# Mutating a minibinder against a Brix domain protein

The target is a probable Brix domain-containing ribosomal biogenesis protein from a Candidatus Bathyarchaeota archaeon. Its binding site spans strands, helices and loops, and mixes many arginines and lysines with aromatic and aliphatic side chains.

Target sequence: MILLTTSHRPTRRIRSLCNDLARSIPGLKRVNRGKMSLLEIAEKTLEMGAEKFIVVDRWKGGPGRIRLFKISNGSFGEIPPRLYISGVKLRREYKMPRDIVDKTISSLFLDASETVDREVERFRLSIADFLDLPAIKSLGETLNYEACMRISGGIDSWAYISFYLLSGNVEIGPRIKISHVVWDV

The starting binder has 63 residues, with a long loop between its second and third helices: PTNAFWEAMTEDEAYAYWKEHIAQDPDPDFVNFANADDDEEELGESGLSAWEEDEAELRRLRQ

Here is the predicted structure of the unmutated complex.
């Protein structure tokens, strides 16, 4: 389990992205930020029996960010990578039936079968590890999964995160366009 | 641009690059948060934006 929240006073699009992520990644529990400090968020994370939380915000009123935190030894801290987001496509923007837009994924793996450059590979393995997702290269091992996450290099951006239903190999969203990541947090 | 390109910049340089090259290049498949028809961000009672409130807390906790 991982607590998913926002900065204070999130915009509507930030809230929508968090809802889509919580529906797509098993073990992500969406929690409203309200007035809570990061320390109070860390305390709530421990109360839920978790040791990791995610904060989604906007940097300088511009690009989105996804920040990863871990609780250990009586304290908490940001851990790499920090993601900078240039754009998103929300589930509702895929023109799908409502039952697909609202679908909660119960079994997810990271599809590691695509060859990507070294920096993107480091990124996708780090994300799989943080999210407690199996990274699977051989599709023969995927029979018990509903969906997969893909992290791929792009032509117009450094990387993309995307989600697919295995039944019919359909992209459901969200899709996240990543301009860059920061390892020295 | 590569991730190394971004890492070589200061924060101010990275924001200026983003504003000039990424925010100005609309992508029909993606909505940039800066270009979204969305709520405006508000300052908190401290006079800080939401991301600055979290940054200030993190800096204080590192002391």
């Amino acid at each position: 389990m991982i607590l998913l929240t926002t900065s204070h006073r999130p915009t509507r699009r930030i809230r929508s992205l968090c809802n889509d992520l919580a529906r797509s990644i098993p073990g992500l529990k969406r929690v409203n930020r309200g007035k809570m400090s990061l320390l109070e968020i860390a305390e709530k994370t421990l109360e839920m029996g978790a040791e990791k939380f995610i904060v989604v915000d906007r940097w300088k009123g511009g690009p989105g960010r996804i920040r990863l935190f871990k609780i250990s030894n009586g304290s908490f801290g940001e851990i790499p990578p920090r993601l900078y987001i240039s754009g998103v496509k929300l589930r509702r923007e895929y023109k799908m039936p409502r039952d697909i837009v609202d679908k909660t994924i119960s079994s997810l793996f990271l599809d590691a079968s695509e060859t990507v450059d070294r920096e993107v590979e480091r990124f996708r393995l780090s994300i799989a590890d943080f999210l407690d997702l199996p990274a699977i290269k051989s599709l023969g091992e995927t029979l018990n999964y509903e969906a997969c996450m893909r992290i791929s290099g792009g032509i117009d951006s450094w990387a993309y995160i995307s989600f697919y239903l295995l039944s019919g190999n359909v992209e459901i969203g969200p899709r996240i366009k990543i301009s860059h990541v920061v390892w020295d947090v | 641009p590569t991730n190394a390109f971004w890492e070589a910049m200061t924060e101010d340089e990275a924001y200026a690059y983003w504003k000039e090259h990424i925010a100005q290049d609309p992508d029909p498949d993606f909505v940039n948060f800066a270009n979204a028809d969305d709520d405006e961000e508000e300052l908190g009672e401290s006079g800080l934006s939401a991301w600055e409130e979290d940054e200030a807390e993190l800096r204080r906790l590192r002391q």

All structures and outcomes here come from computational prediction, and none is measured. Each mutant is compared with its parent, the best design up to that point.

## E55->Q

Binder E55, in helix 3, forms salt bridges with target R65 and R67. The mutant ranks worse. Glutamine keeps only a hydrogen bond to R67, suggesting that these arginines prefer a charged partner.

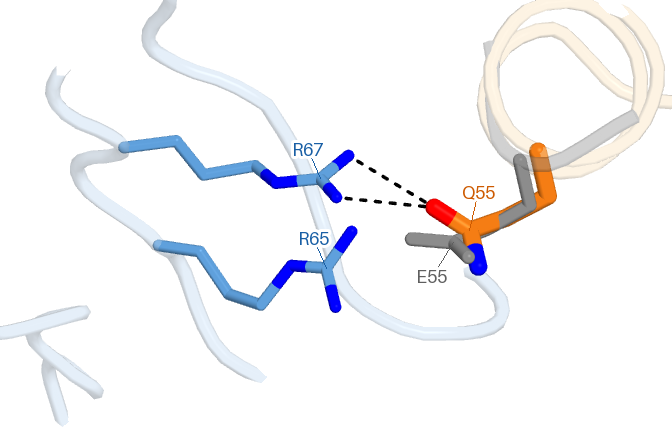
E55->Q beside target R65 and R67, with the old side chain gray, the new one orange and target residues blue. Throughout, dashed lines are the polar contacts of just the one model drawn; the text goes by what most predictions agree on, which may be fewer bonds.

## A50->S

Binder A50, also in helix 3, rests against target H8. Serine is predicted to be neutral. It keeps that contact and adds hydrogen bonds to target R9 and the H8 backbone, which may merely replace bonds to water.

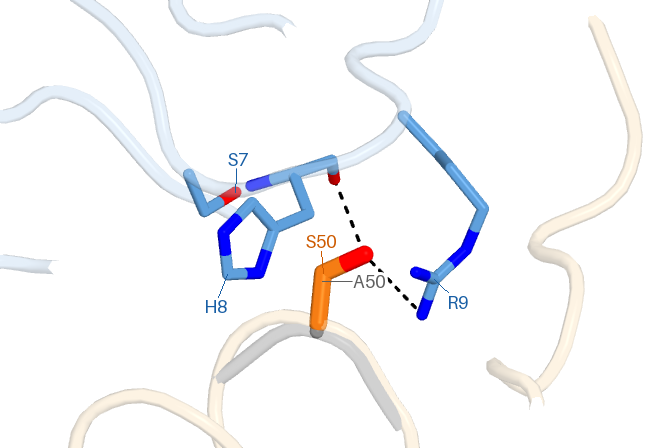
A50->S with target S7, H8 and R9.

## A14->R + S49->L

Binder A14, in helix 2, grazes target W59, while S49, in the long loop, grazes target R9. The pair ranks better and becomes the parent. Both new side chains remain peripheral, although binder W6 now packs against target S179 and binder E41 bonds to the target's G61 backbone. The contacts offer no clear explanation, and neither mutation can be credited alone.

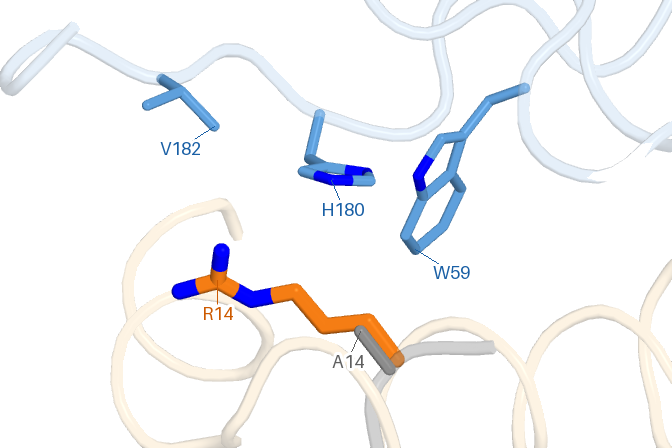
A14->R with target W59, H180 and V182.

## W6->F + E41->D

Binder W6, in helix 1, packs against target S179 and H180, and loop residue E41 against target R58 and G61. The ranking is essentially unchanged, so the parent stays. Phenylalanine retains H180, aspartate makes only glancing contacts, and the hydrogen bonds to the S179 and G61 backbones disappear. Those bonds seem dispensable, unless the mutations offset each other.

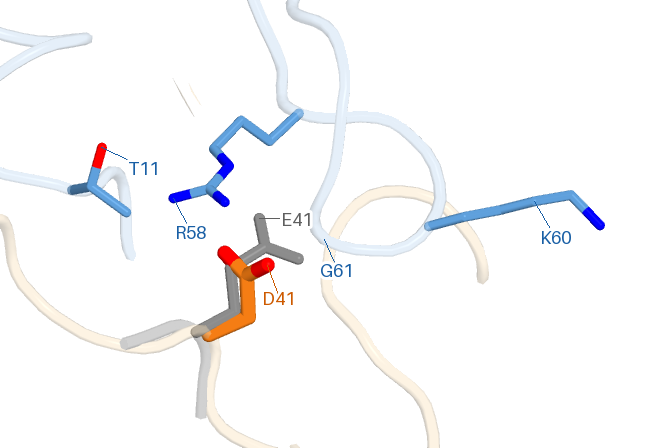
E41->D with target T11, R58, K60 and G61.

## E11->V

Binder E11, in helix 2, lies against target W59. Valine is predicted to be deleterious. It still touches W59, so the contacts do not explain the result. Its poor helix propensity or the lost negative charge may matter.

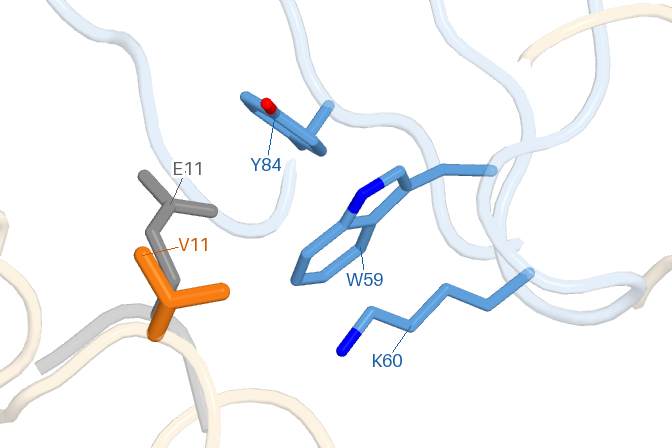
E11->V with target W59, K60 and Y84.

## N3->L

Binder N3, in helix 1, touches target W158 and hydrogen-bonds to the target's V181 backbone. This mutant is predicted to bind about as well as the parent, which is retained. Leucine packs against target E119, W158, H180 and V181, perhaps compensating for the lost bond.

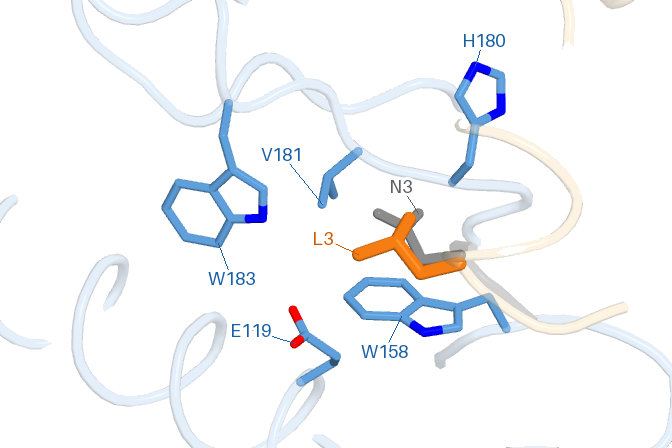
N3->L with target E119, W158, H180, V181 and W183.

## N3->R + A50->Q

Binder N3 sits at target W158 and V181, and binder A50 at target H8. Together the mutations rank far worse. Arginine reaches target E119 and W183 but approaches the like-charged R122, while glutamine only brushes the region around H8. Repulsion or poor fit could be responsible, and this mutant cannot separate them.

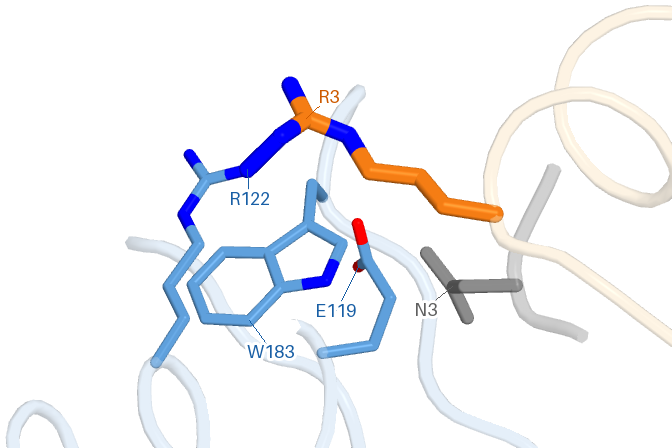
N3->R with target E119, R122 and W183, the old binder overlaid on the new pose.

## P1->I + E57->N

Binder P1 scarcely reaches target W158. Binder E57, in helix 3, packs against target S37 and L38 and hydrogen-bonds to the backbone of target L38 and L39. The mutant is expected to be a much weaker binder. I1 gains a backbone bond to target H180, but the shorter N57 loses both of glutamate's bonds. That loss is the likelier cause, though it is not tested alone.

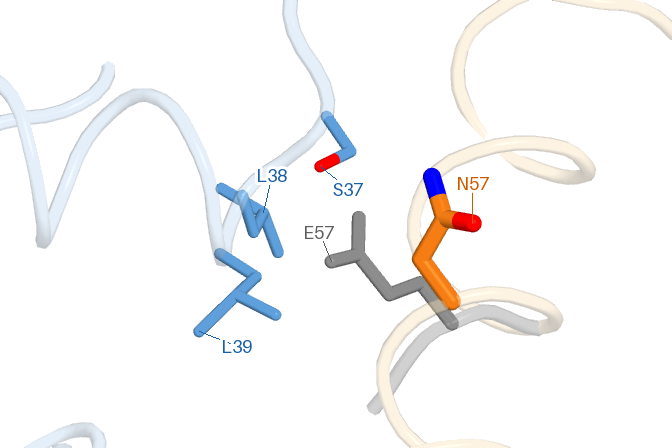
E57->N with target S37, L38 and L39.

## V31->P

Binder V31, in the long loop, packs against target R13 and shares a backbone hydrogen bond with target V88. Proline is predicted to be beneficial and is carried forward. Both contacts survive, while binder I22 gains packing with target S86, and binder F30 with target K89. The ring plausibly stiffens the loop in a shape that suits the site.

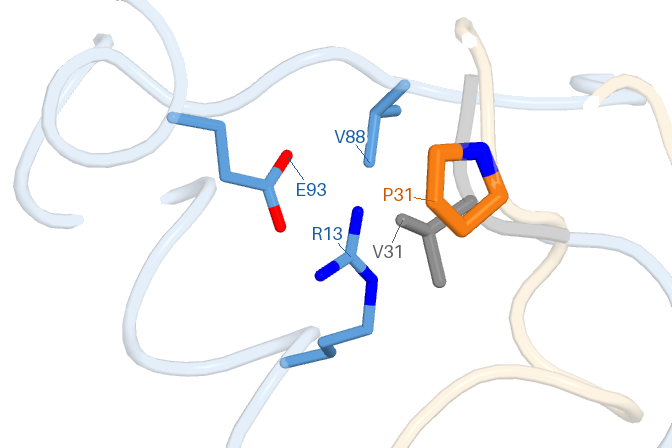
V31->P with target R13, V88 and E93.

## D39->E + A50->M

Binder D39, in the loop, touches target T11 and holds target R12 through a salt bridge and a backbone bond. Binder A50 touches target H8. The combination is predicted to bind much worse. E39 loses the salt bridge, M50 packs against target S7 instead of H8, and neighbouring binder D38 loses its bonds to T11 and R12. Either longer side chain could be disturbing the fit.

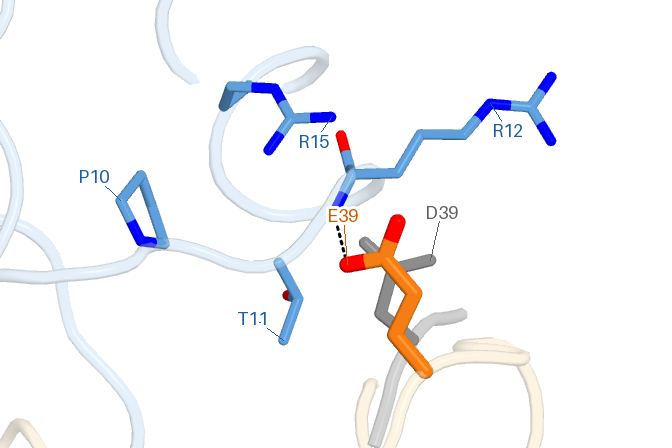
D39->E with target P10, T11, R12 and R15.

## N3->S + D54->E

Binder N3 contacts target W158, H180 and V181. Binder D54, in helix 3, forms a salt bridge with target R33 and touches target L38, close to the like-charged target D57. The result ranks far worse. S3 bonds to target E119 instead, and E54 adds a salt bridge to target R67 but leaves L38 and remains near D57. Lost packing at either position may outweigh the new polar contacts.

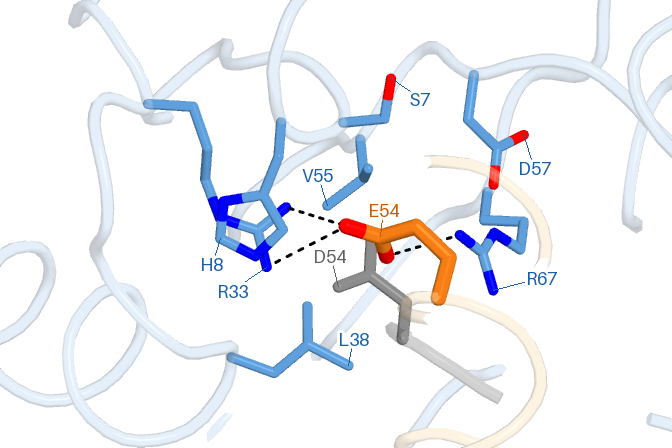
D54->E with target S7, H8, R33, L38, V55, D57 and R67.

## F33->Y

Binder F33, in the loop, nestles among target R13, I14, R58, G64 and V88. Tyrosine ranks worse. It loses I14, V88 and a backbone hydrogen bond to R58, suggesting that this pocket accommodates a hydroxyl poorly.

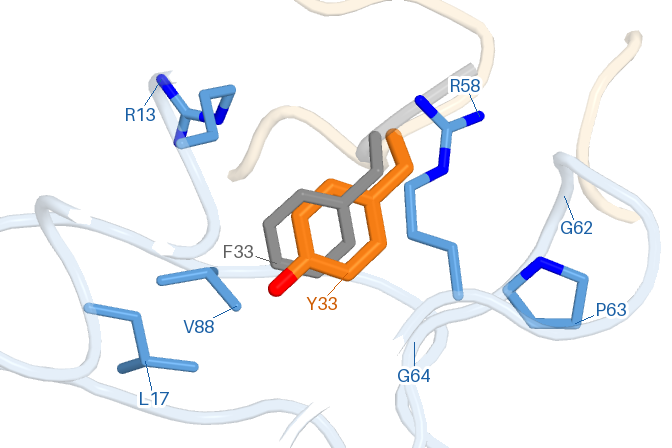
F33->Y with target R13, L17, R58, G62, P63, G64 and V88.

## Y15->L + E55->F

Binder Y15, in helix 2, lies against target W59 and K60, while binder E55 pairs with target R65 and R67. These mutations are predicted to be strongly deleterious. Leucine keeps both of tyrosine's partners, but phenylalanine finds no lasting contact. Losing the salt bridges probably contributes, as with E55->Q, although Y15->L may add to the cost.

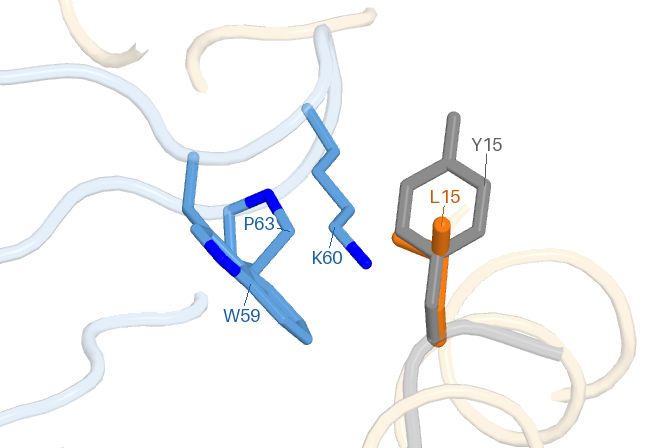
Y15->L with target W59, K60 and P63.

## E41->S

Binder E41 lies against target R58. With serine, the design is expected to be a weaker binder. S41 only skims target R9, and binder D38 loses its hydrogen bonds to target T11 and R13. Since aspartate was tolerated alongside W6->F, negative charge may matter more here than length.

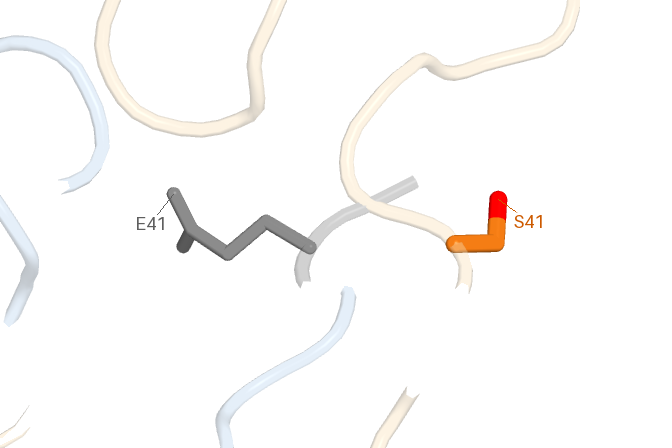
E41->S, with the old binder overlaid on the new pose and no target residue near enough to draw.

## A50->Q

Binder A50, against target H8, now changes to glutamine on its own. The mutant ranks far worse. Q50 hydrogen-bonds to target S7 but gives up the H8 packing. Serine was tolerated and every mutant with glutamine or methionine here fares badly, so space is probably limited. This mutation could also account for the result of N3->R + A50->Q.

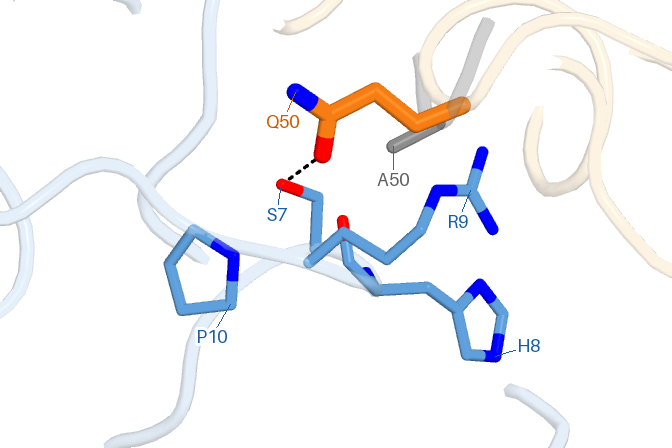
A50->Q with target S7, H8, R9 and P10.

## L58->E

Binder L58, in helix 3, packs against target L38, F69 and F76. Glutamate is predicted to bind much worse. It keeps L38 and forms a salt bridge with target R67, but loses both phenylalanines. The ion pair apparently cannot repay the loss of hydrophobic packing.

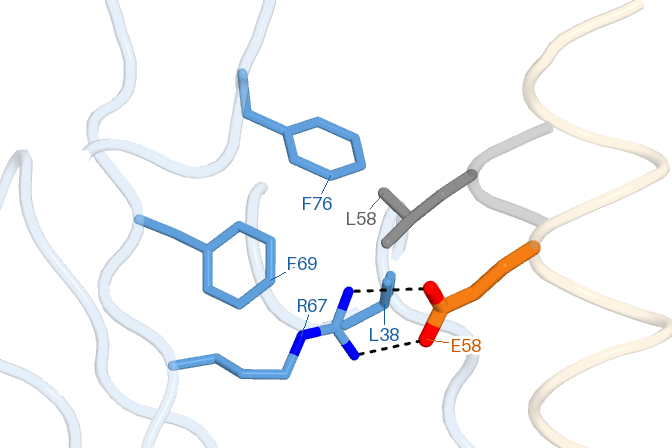
L58->E with target L38, R67, F69 and F76.

## G44->R

Binder G44, in the loop, has only fleeting contact with target R9. Arginine ranks worse. It just grazes target R58 and G61, while binder D38 loses target T11. The loop may need glycine's flexibility, or a positive charge may be unwelcome on this basic surface.

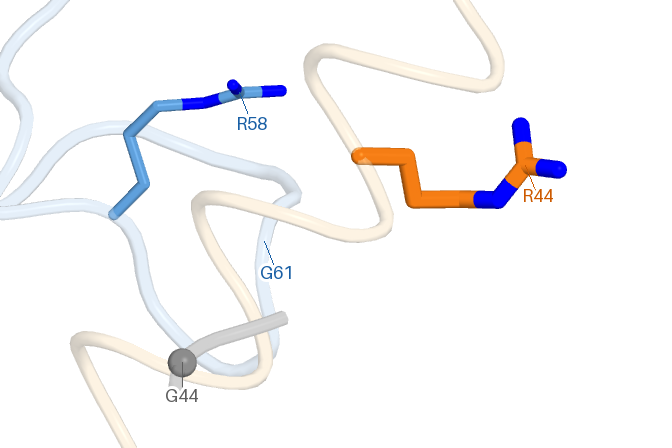
G44->R with target R58 and G61, the old binder overlaid on the new pose.

## The final design

The best design carries A14->R + S49->L + V31->P. It ranks better than the start, and its interface is predicted with confidence.

Final sequence: PTNAFWEAMTEDERYAYWKEHIAQDPDPDFPNFANADDDEEELGESGLLAWEEDEAELRRLRQ

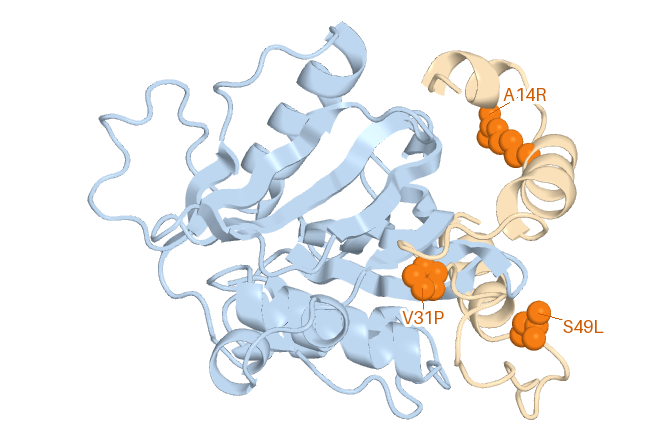
The final complex, with the target pale blue, the binder pale orange and the changed side chains as orange spheres.

## What this target wants from a binder

The predictions favor acidic side chains facing the target's arginines: binder E55 at target R65 and R67, and an acid at binder position 41 near target R58. Binder D38, D39, D54 and E57 also carry the modelled interface and seem worth keeping, though D38 is untested and the others change only in double mutants.

Hydrophobic anchors are favored too: binder F33 by target I14 and V88, and binder L58 against target L38, F69 and F76. Binder F30 packs extensively but is untested. Proline suits binder position 31, while position 50 needs a small side chain, alanine or serine. R14 and L49 are supported only as a pair, and position 3 accepts asparagine or leucine.

The predictions argue against bulk at binder position 50, a hydroxyl on the ring at 33, an acid at 58, loss of charge at 55 or 41, valine at 11 and arginine at 44. A new hydrogen bond or salt bridge is not expected to rescue a mutation that sacrifices a well-packed anchor.